Mutating a nanobody against a bacterial VapC toxin

The target was a bacterial VapC family toxin of a type II toxin-antitoxin system, possibly a single domain of it: MRKVLIDTNMYSAFKRGNKDIVSAFQHIDYIGINIVVLAELYAGFKGSKKENSNRIELESFINSPRVHFINNDMDTADFYAQIFNSLKKKGTPIPTNDIWIAASALQNGLALFTLDKHFQYVDGLILK

The starting binder was a nanobody, numbered sequentially along its chain: EVQLVESGGGLVQAGGSLRLSCVASGISLGRYATAWYRQPPGNERDWVATIRGTRTYYADSVKGRFTVSRDNAKNTLYLQMNSLEPEDTATYYCWDWGEWIWGQGTLVTVSS

This is the structural model for those sequences.
């Protein structure tokens, strides 16, 4: 699959230069990054001695030709509600931010590229 | 074939200067950000400097001592390193945000 959405941990693995992750990213034509992932990254940068370098790197990543910023909207909220209720019924809750990320992936028809097994509980979500 | 090839590393005394080059082939530098990173012996790779268009950015540890620049006609990225310190000893890599590739690196050793 050549189009994905990534979560925060996947960006962090790419940034650390994990060779397998960097190679995988190079073979993907479209990499989406959602506003919730940006919020988590910015929160982690605050209070760090490396805030400036981390922000410059993230800006450079987002401005790369294959990377696309994805915001939330009213349709994202609808997907969120569907996922939230499905997970509640199954008794398999995941963190709230992960529900937003999954909602974005479903809304945009993207497979989610993640290291987190929580997402396996989200019906209809394709994992890379 | 897309390549980045660094050169200009070597042994230099503290207080000295060195100019690194990164020659790109198979791509044009300048459309996207291009950066210098360095990996000190036994440590993780650290960001050094980025150039994007006409804007330049530097890690705090190298501000005022290092200058990144680009020559579009030669398709080459430069890092001018002045007032070198033993802590600047590392393998220096260039990285292209357009194609997401590394060069092979060039070693800089700063003796006390």
């Amino acid at each position: 699959m050549r189009k994905v959405l990534i979560d925060t941990n996947m960006y962090s693995a790419f940034k650390r230069g994990n060779k397998d992750i960097v190679s995988a990213f190079q073979h993907i034509d479209y990499i989406g990054i959602n506003i919730v992932v940006l919020a988590e990254l910015y929160a982690g940068f605050k209070g760090s001695k490396k805030e400036n370098s981390n922000r410059i790197e993230l800006e450079s990543f987002i401005n790369s030709p294959r990377v696309h910023f994805i915001n939330n909207d009213m349709d994202t909220a609808d997907f969120y509600a569907q996922i939230f209720n499905s997970l509640k019924k199954k008794g398999t809750p995941i963190p709230t931010n992960d529900i937003w990320i999954a909602a974005s992936a479903l809304q945009n028809g993207l497979a989610l590229f993640t290291l987190d097994k929580h997402f396996q509980y989200v019906d209809g979500l394709i994992l890379k | 074939e897309v390549q980045l090839v660094e050169s200009g590393g070597g042994l230099v005394q503290a207080g000295g200067s060195l100019r690194l080059s990164c020659v790109a082939s198979g791509i044009s530098l300048g459309r996207y950000a291009t950066a210098w990173y360095r990996q000190p012996p036994g440590n993780e790779r650290d960001w050094v400097a980025t150039i994007r268009g006409t804007r330049t950015y530097y890690a705090d540890s190298v501000k005022g001592r290092f200058t990144v620049s680009r020559d579009n006609a030669k398709n080459t990225l430069y890092l001018q390193m002045n007032s070198l310190e033993p802590e600047d000893t590392a393998t220096y890599y260039c990285w292209d945000w357009g194609e997401w590739i590394w060069g092979q690196g060039t070693l800089v050793t700063v003796s006390s």

All structures and binding effects described here were predicted by computation, and none was measured in an experiment.

Round 1 introduced R52P and Y58T into CDR2 of the binder, and predicted binding was essentially unchanged. R52 had formed a salt bridge with the target's E59, and Y58 had grazed the target's N52. Neither replacement kept a lasting contact. Proline has no charge to offer a glutamate, so the result suggested that the salt bridge was dispensable, although the two mutations could have offset each other. The starting design remained the baseline.

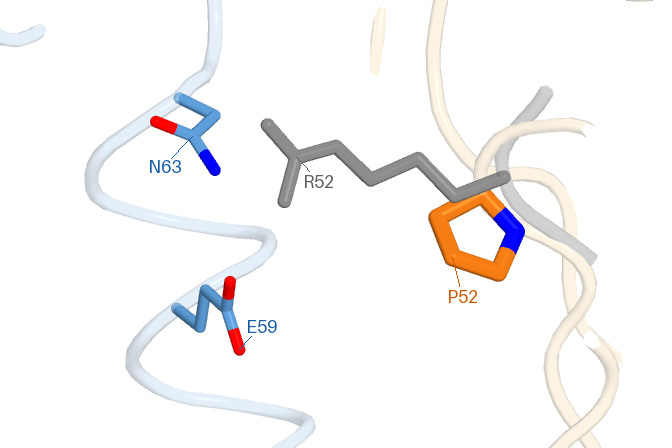
R52P is shown near the target's E59 and N63, with the old side chain in gray, the new one in orange and target residues in blue. Here and below, any dashes link polar atoms that lie close in one sampled model; the text follows the consensus of the predictions, so the two can differ.

Round 2 made S28T in CDR1, with a neutral predicted effect. Threonine adds a methyl group to serine, but neither residue was in regular contact with the toxin, so the extra group had no evident partner. The mutation was not kept.

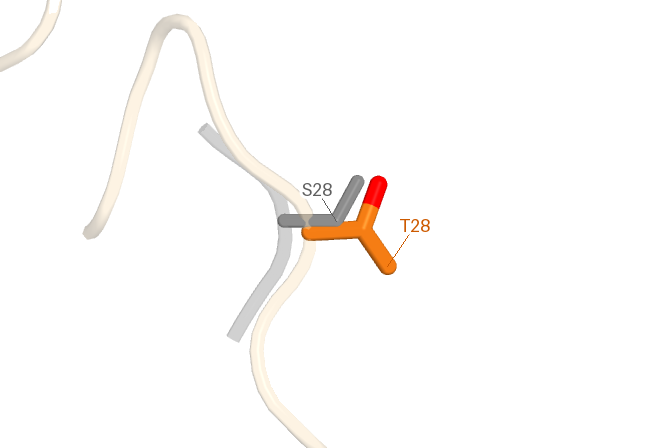
S28T is shown, with no target residue near enough to be drawn.

Round 3 combined Y32D in CDR1 with Y57F in CDR2. The variant was predicted to bind about as tightly as the baseline. Aspartate rested against the target's loop residue P65, as tyrosine had, and F57 still lay against I56 on a target helix, although the binder's T50 lost its own contact with I56. Packing against isoleucine relies on the ring that tyrosine and phenylalanine share, which may explain why the hydroxyl could go. Neither mutation was carried forward.

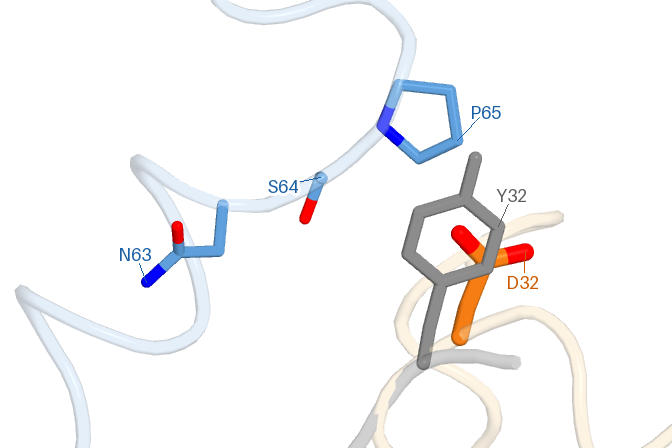
Y32D is shown beside the target's N63, S64 and P65.

Round 4 paired T34E in CDR1 with W100F in CDR3, and the predicted effect was positive. Position 34 had no persistent contact before or after. W100 had been lodged among the target's F14, F25, I31, F61, S64, R66 and V67, with a hydrogen bond to S64 and a backbone hydrogen bond to Q26. The smaller phenylalanine gave up the S64 hydrogen bond and no longer reached the strand residues I31 and V67, but it kept the rest.

Meanwhile, neighboring binder residues gained contacts: W95 with the target's V22, W97 with E57, and E99 with R66 through a salt bridge. A smaller ring may have let CDR3 settle more closely while still suiting the target's cluster of phenylalanines. The benefit could not be assigned to either mutation alone, and both entered the new baseline.

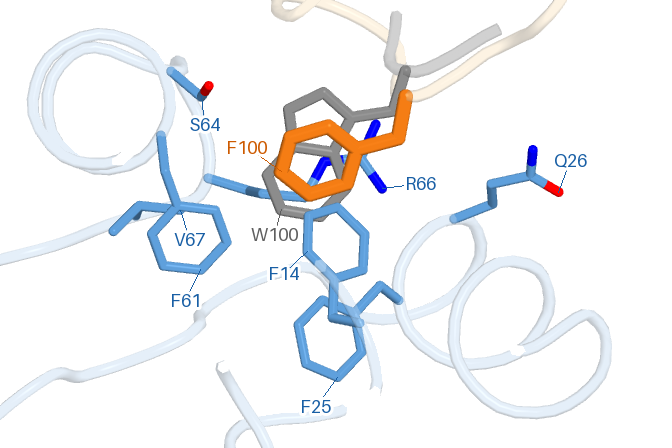
W100F is shown among the target's F14, F25, Q26, F61, S64, R66 and V67.

In round 5, R52Q in CDR2 gave a design predicted to bind more tightly. The salt bridge to the target's E59 disappeared, and glutamine only brushed the helix residues S60 and N63. Such faint contacts did not explain the gain. Exposed salt bridges often contribute little, because both charges must shed water to pair, and the gain here agreed with the earlier tolerance of proline in suggesting that arginine was not needed. R52Q joined the baseline.

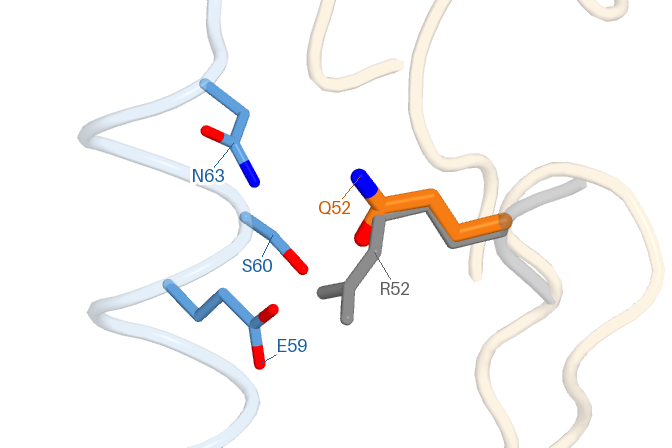
R52Q is shown near the target's E59, S60 and N63.

Round 6 tested W97Y in CDR3, and the variant was predicted to bind more weakly. Tryptophan had spread across the target's F14, E57, S60 and F61 while its backbone formed a hydrogen bond with S64. Tyrosine preserved that bond and the packing against S60 and F61, but it lost F14 and E57. A single ring was apparently too small to cover the surface spanned by tryptophan's fused rings. W97 was retained.

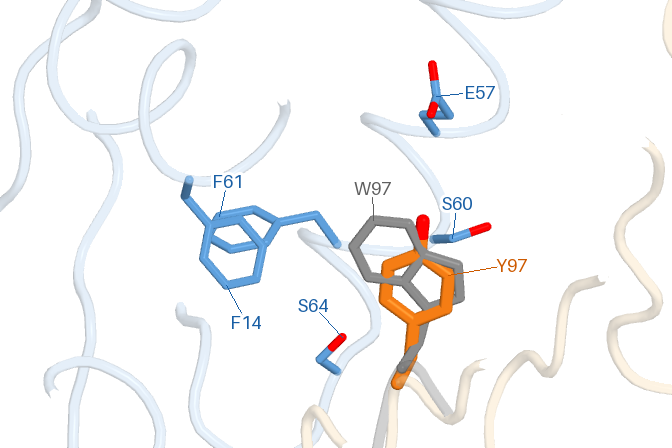
W97Y is shown against the target's F14, E57, S60, F61 and S64.

Round 7 applied S28T to the current baseline, where it made no appreciable difference to predicted binding. As before, this CDR1 position had no regular partner on the toxin with either side chain, and serine stayed.

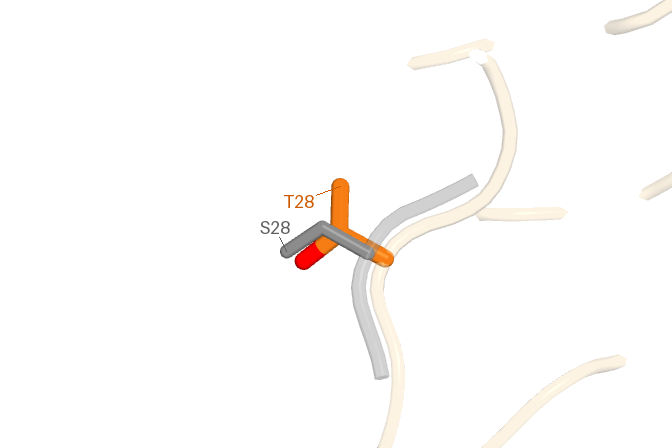
S28T is shown without any target residue in drawing range.

Round 8 made F100I in CDR3. The predicted effect was strongly negative. Isoleucine still touched the target's F14, S64 and R66, but the packing against F25 and F61 was lost, along with the backbone hydrogen bond to Q26. A new backbone hydrogen bond from the binder's E99 to the target's R66 did not make up for this. Hydrophobicity alone seemed insufficient, since a short, branched side chain cannot present the broad, flat face that an aromatic ring offers to other rings. The baseline kept F100.

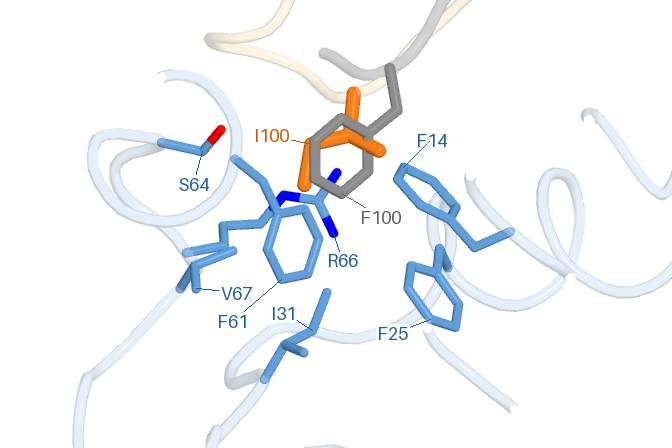
F100I is shown among the target's F14, F25, I31, F61, S64, R66 and V67.

With F100V in round 9, the nanobody was predicted to bind far more weakly. No reliable binding arrangement emerged, so the valine's contacts could not be described. Valine is branched like isoleucine but smaller still, and it probably left much of the space beside the target's F14, F25 and F61 unfilled. The mutation was discarded.

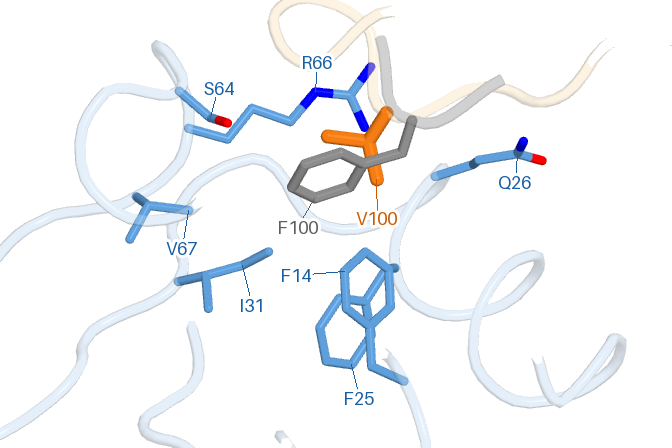
F100V is shown with the target's F14, F25, Q26, I31, S64, R66 and V67.

Round 10 brought together Y32F in CDR1 and W97V in CDR3, with a large negative predicted effect. In the baseline, Y32 lay against the target's P65 and W97 covered F14, E57, S60 and F61, but the variant could not be placed on the toxin with any certainty. W97V was the likelier cause, because position 32 had earlier accepted aspartate whereas position 97 had suffered even with tyrosine. This round did not separate the two mutations, and neither was kept.

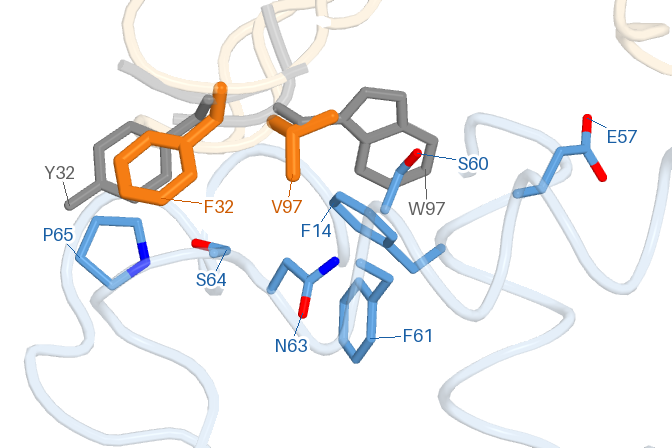
W97V and Y32F are shown with the target's F14, E57, S60, F61, N63, S64 and P65.

Round 11 exchanged one positive residue for another with R55K in CDR2. Predicted binding stayed about the same. Neither arginine nor lysine engaged the target consistently, so the swap had no evident interaction to improve or disturb. The baseline was unchanged.

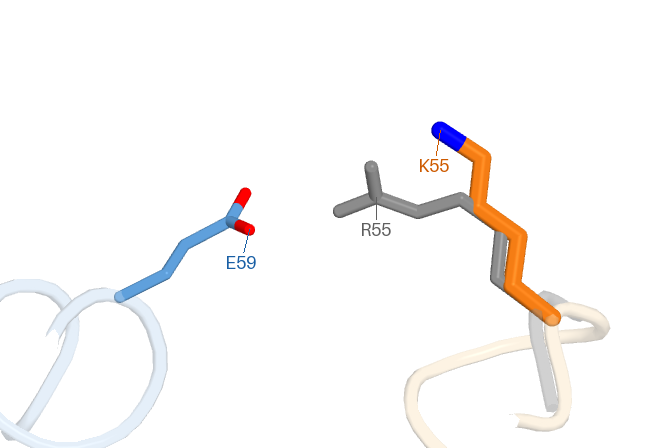
R55K is shown near the target's E59.

Round 12 introduced E34Q in CDR1 and F100L in CDR3, and the pair was predicted to bind much more weakly. Position 34 again made no lasting contact. Leucine retained the target's F14, F25 and R66 and the backbone hydrogen bond to Q26, but it lost F61 and S64. This fitted the idea that an aliphatic side chain fills the site less well than an aromatic ring, although an indirect effect of removing the charge at position 34 could not be excluded. Both mutations were dropped.

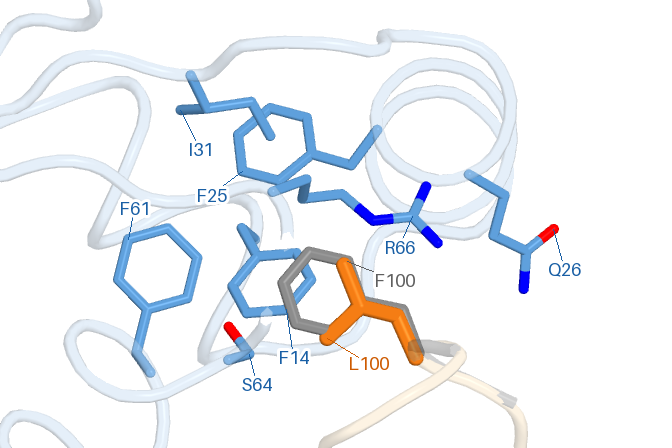
F100L is shown among the target's F14, F25, Q26, I31, F61, S64 and R66.

Round 13 shortened an acidic side chain in CDR3 with E99D. The predicted effect was positive. Both glutamate and aspartate formed a salt bridge with R66 in the target's loop, so the contacts alone did not account for the difference. Aspartate has one less methylene group and may have made the same charge pair with less flexibility to lose. E99D was added to the baseline.

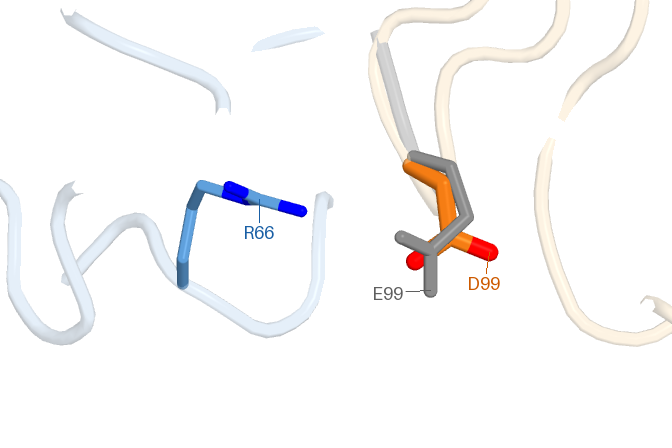
E99D is shown beside the target's R66.

In round 14, the mutation was W97Q in CDR3, and the design was predicted to bind far more weakly. The modelling produced no dependable complex. Glutamine is polar and flexible, and it probably could not replace the broad surface that tryptophan laid over the target's F14, E57, S60 and F61. Because this mutation came alone, it pointed directly to the importance of W97, which stayed in the baseline.

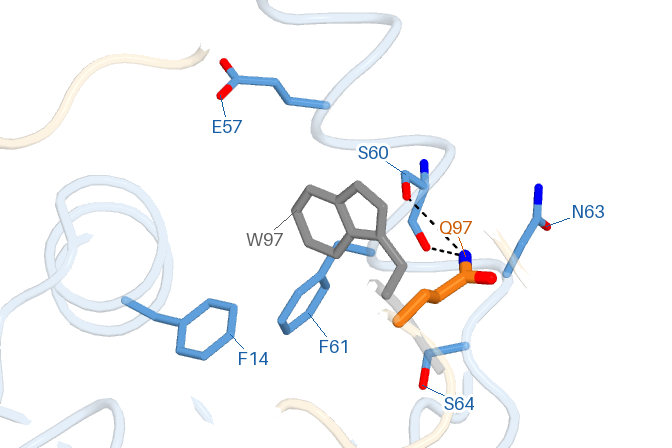
W97Q is shown with the target's F14, E57, S60, F61, N63 and S64.

Round 15 combined T50N in CDR2 with F100G in CDR3. The predicted effect was sharply negative, and the binder's position on the toxin became uncertain. T50 had only skimmed the target's I56 and S60, whereas F100 had been seated against F14, F25, F61, S64 and R66. Glycine removes the side chain entirely and loosens the backbone, making F100G the more plausible cause, though T50N was never tested alone. Neither was adopted.

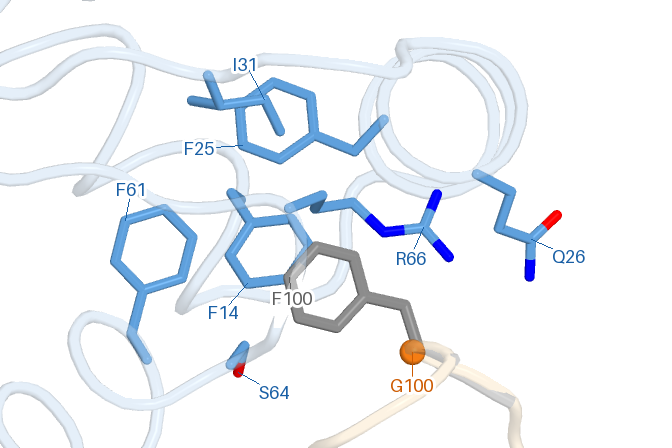
F100G is shown with the target's F14, F25, Q26, I31, F61, S64 and R66, with the variant superimposed on the earlier design's pose.

Round 16 made W97S and F100Y together in CDR3, and the variant was predicted to bind much more weakly. Again there was no trustworthy arrangement from which to read contacts. Serine removed the large ring system that had lain against the target's F14 and F61, which could have been enough given the other results at position 97. Tyrosine kept a ring at position 100 but added a hydroxyl to a largely nonpolar site, and its separate effect remained unknown. The baseline stood.

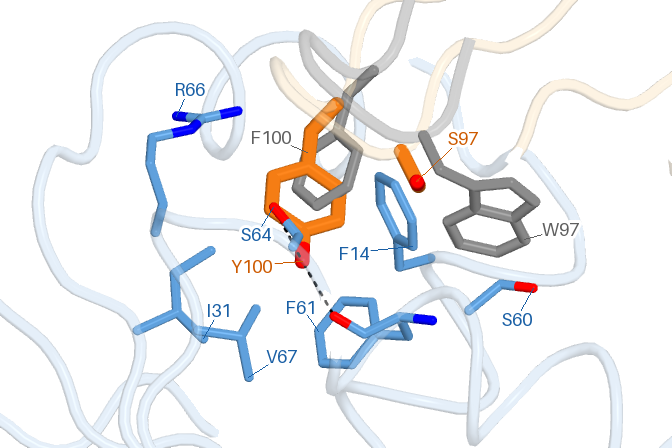
F100Y and W97S are shown with the target's F14, I31, S60, F61, S64, R66 and V67.

The best design was therefore the baseline from round 13, carrying T34E, R52Q, E99D and W100F. It was predicted to bind far more tightly than the starting nanobody, and its interface was modelled with confidence.

Its sequence was: EVQLVESGGGLVQAGGSLRLSCVASGISLGRYAEAWYRQPPGNERDWVATIQGTRTYYADSVKGRFTVSRDNAKNTLYLQMNSLEPEDTATYYCWDWGDFIWGQGTLVTVSS

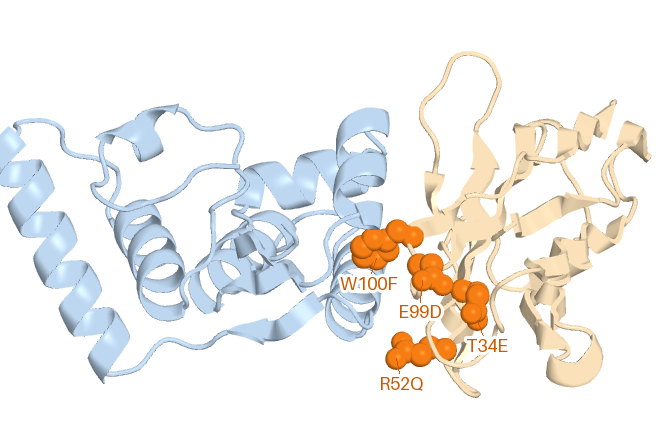
The whole final complex is shown with the target in pale blue, the binder in pale orange and the side chains that differ from the start as orange spheres.

For this target, the predictions favored a CDR3 that set aromatic rings against the toxin's F14, F25 and F61. Binder position 97 did best as tryptophan, reaching from F14 and F61 to E57 and S60. Position 100 did best as phenylalanine, although tryptophan also fitted and its replacement was only tested together with T34E. Backbone hydrogen bonds from these two positions to the target's S64 and Q26 accompanied the packing. Between them, position 99 supplied a negative charge for the target's R66, with aspartate preferred to glutamate.

Around this core, the binder's W95 lay against the target's F14 and V22, framework W47 against S53, I56 and E57, and framework Y37 formed a hydrogen bond with E57. None of these three was varied. The binder's Y32 and Y57 met the target's P65 and I56 and appeared more tolerant, conservative mutations at positions 28 and 55 made little difference, and neutral glutamine was favored over arginine at position 52. Above all, the predictions argued against shrinking W97 or replacing the ring at position 100 with an aliphatic side chain, even a hydrophobic one.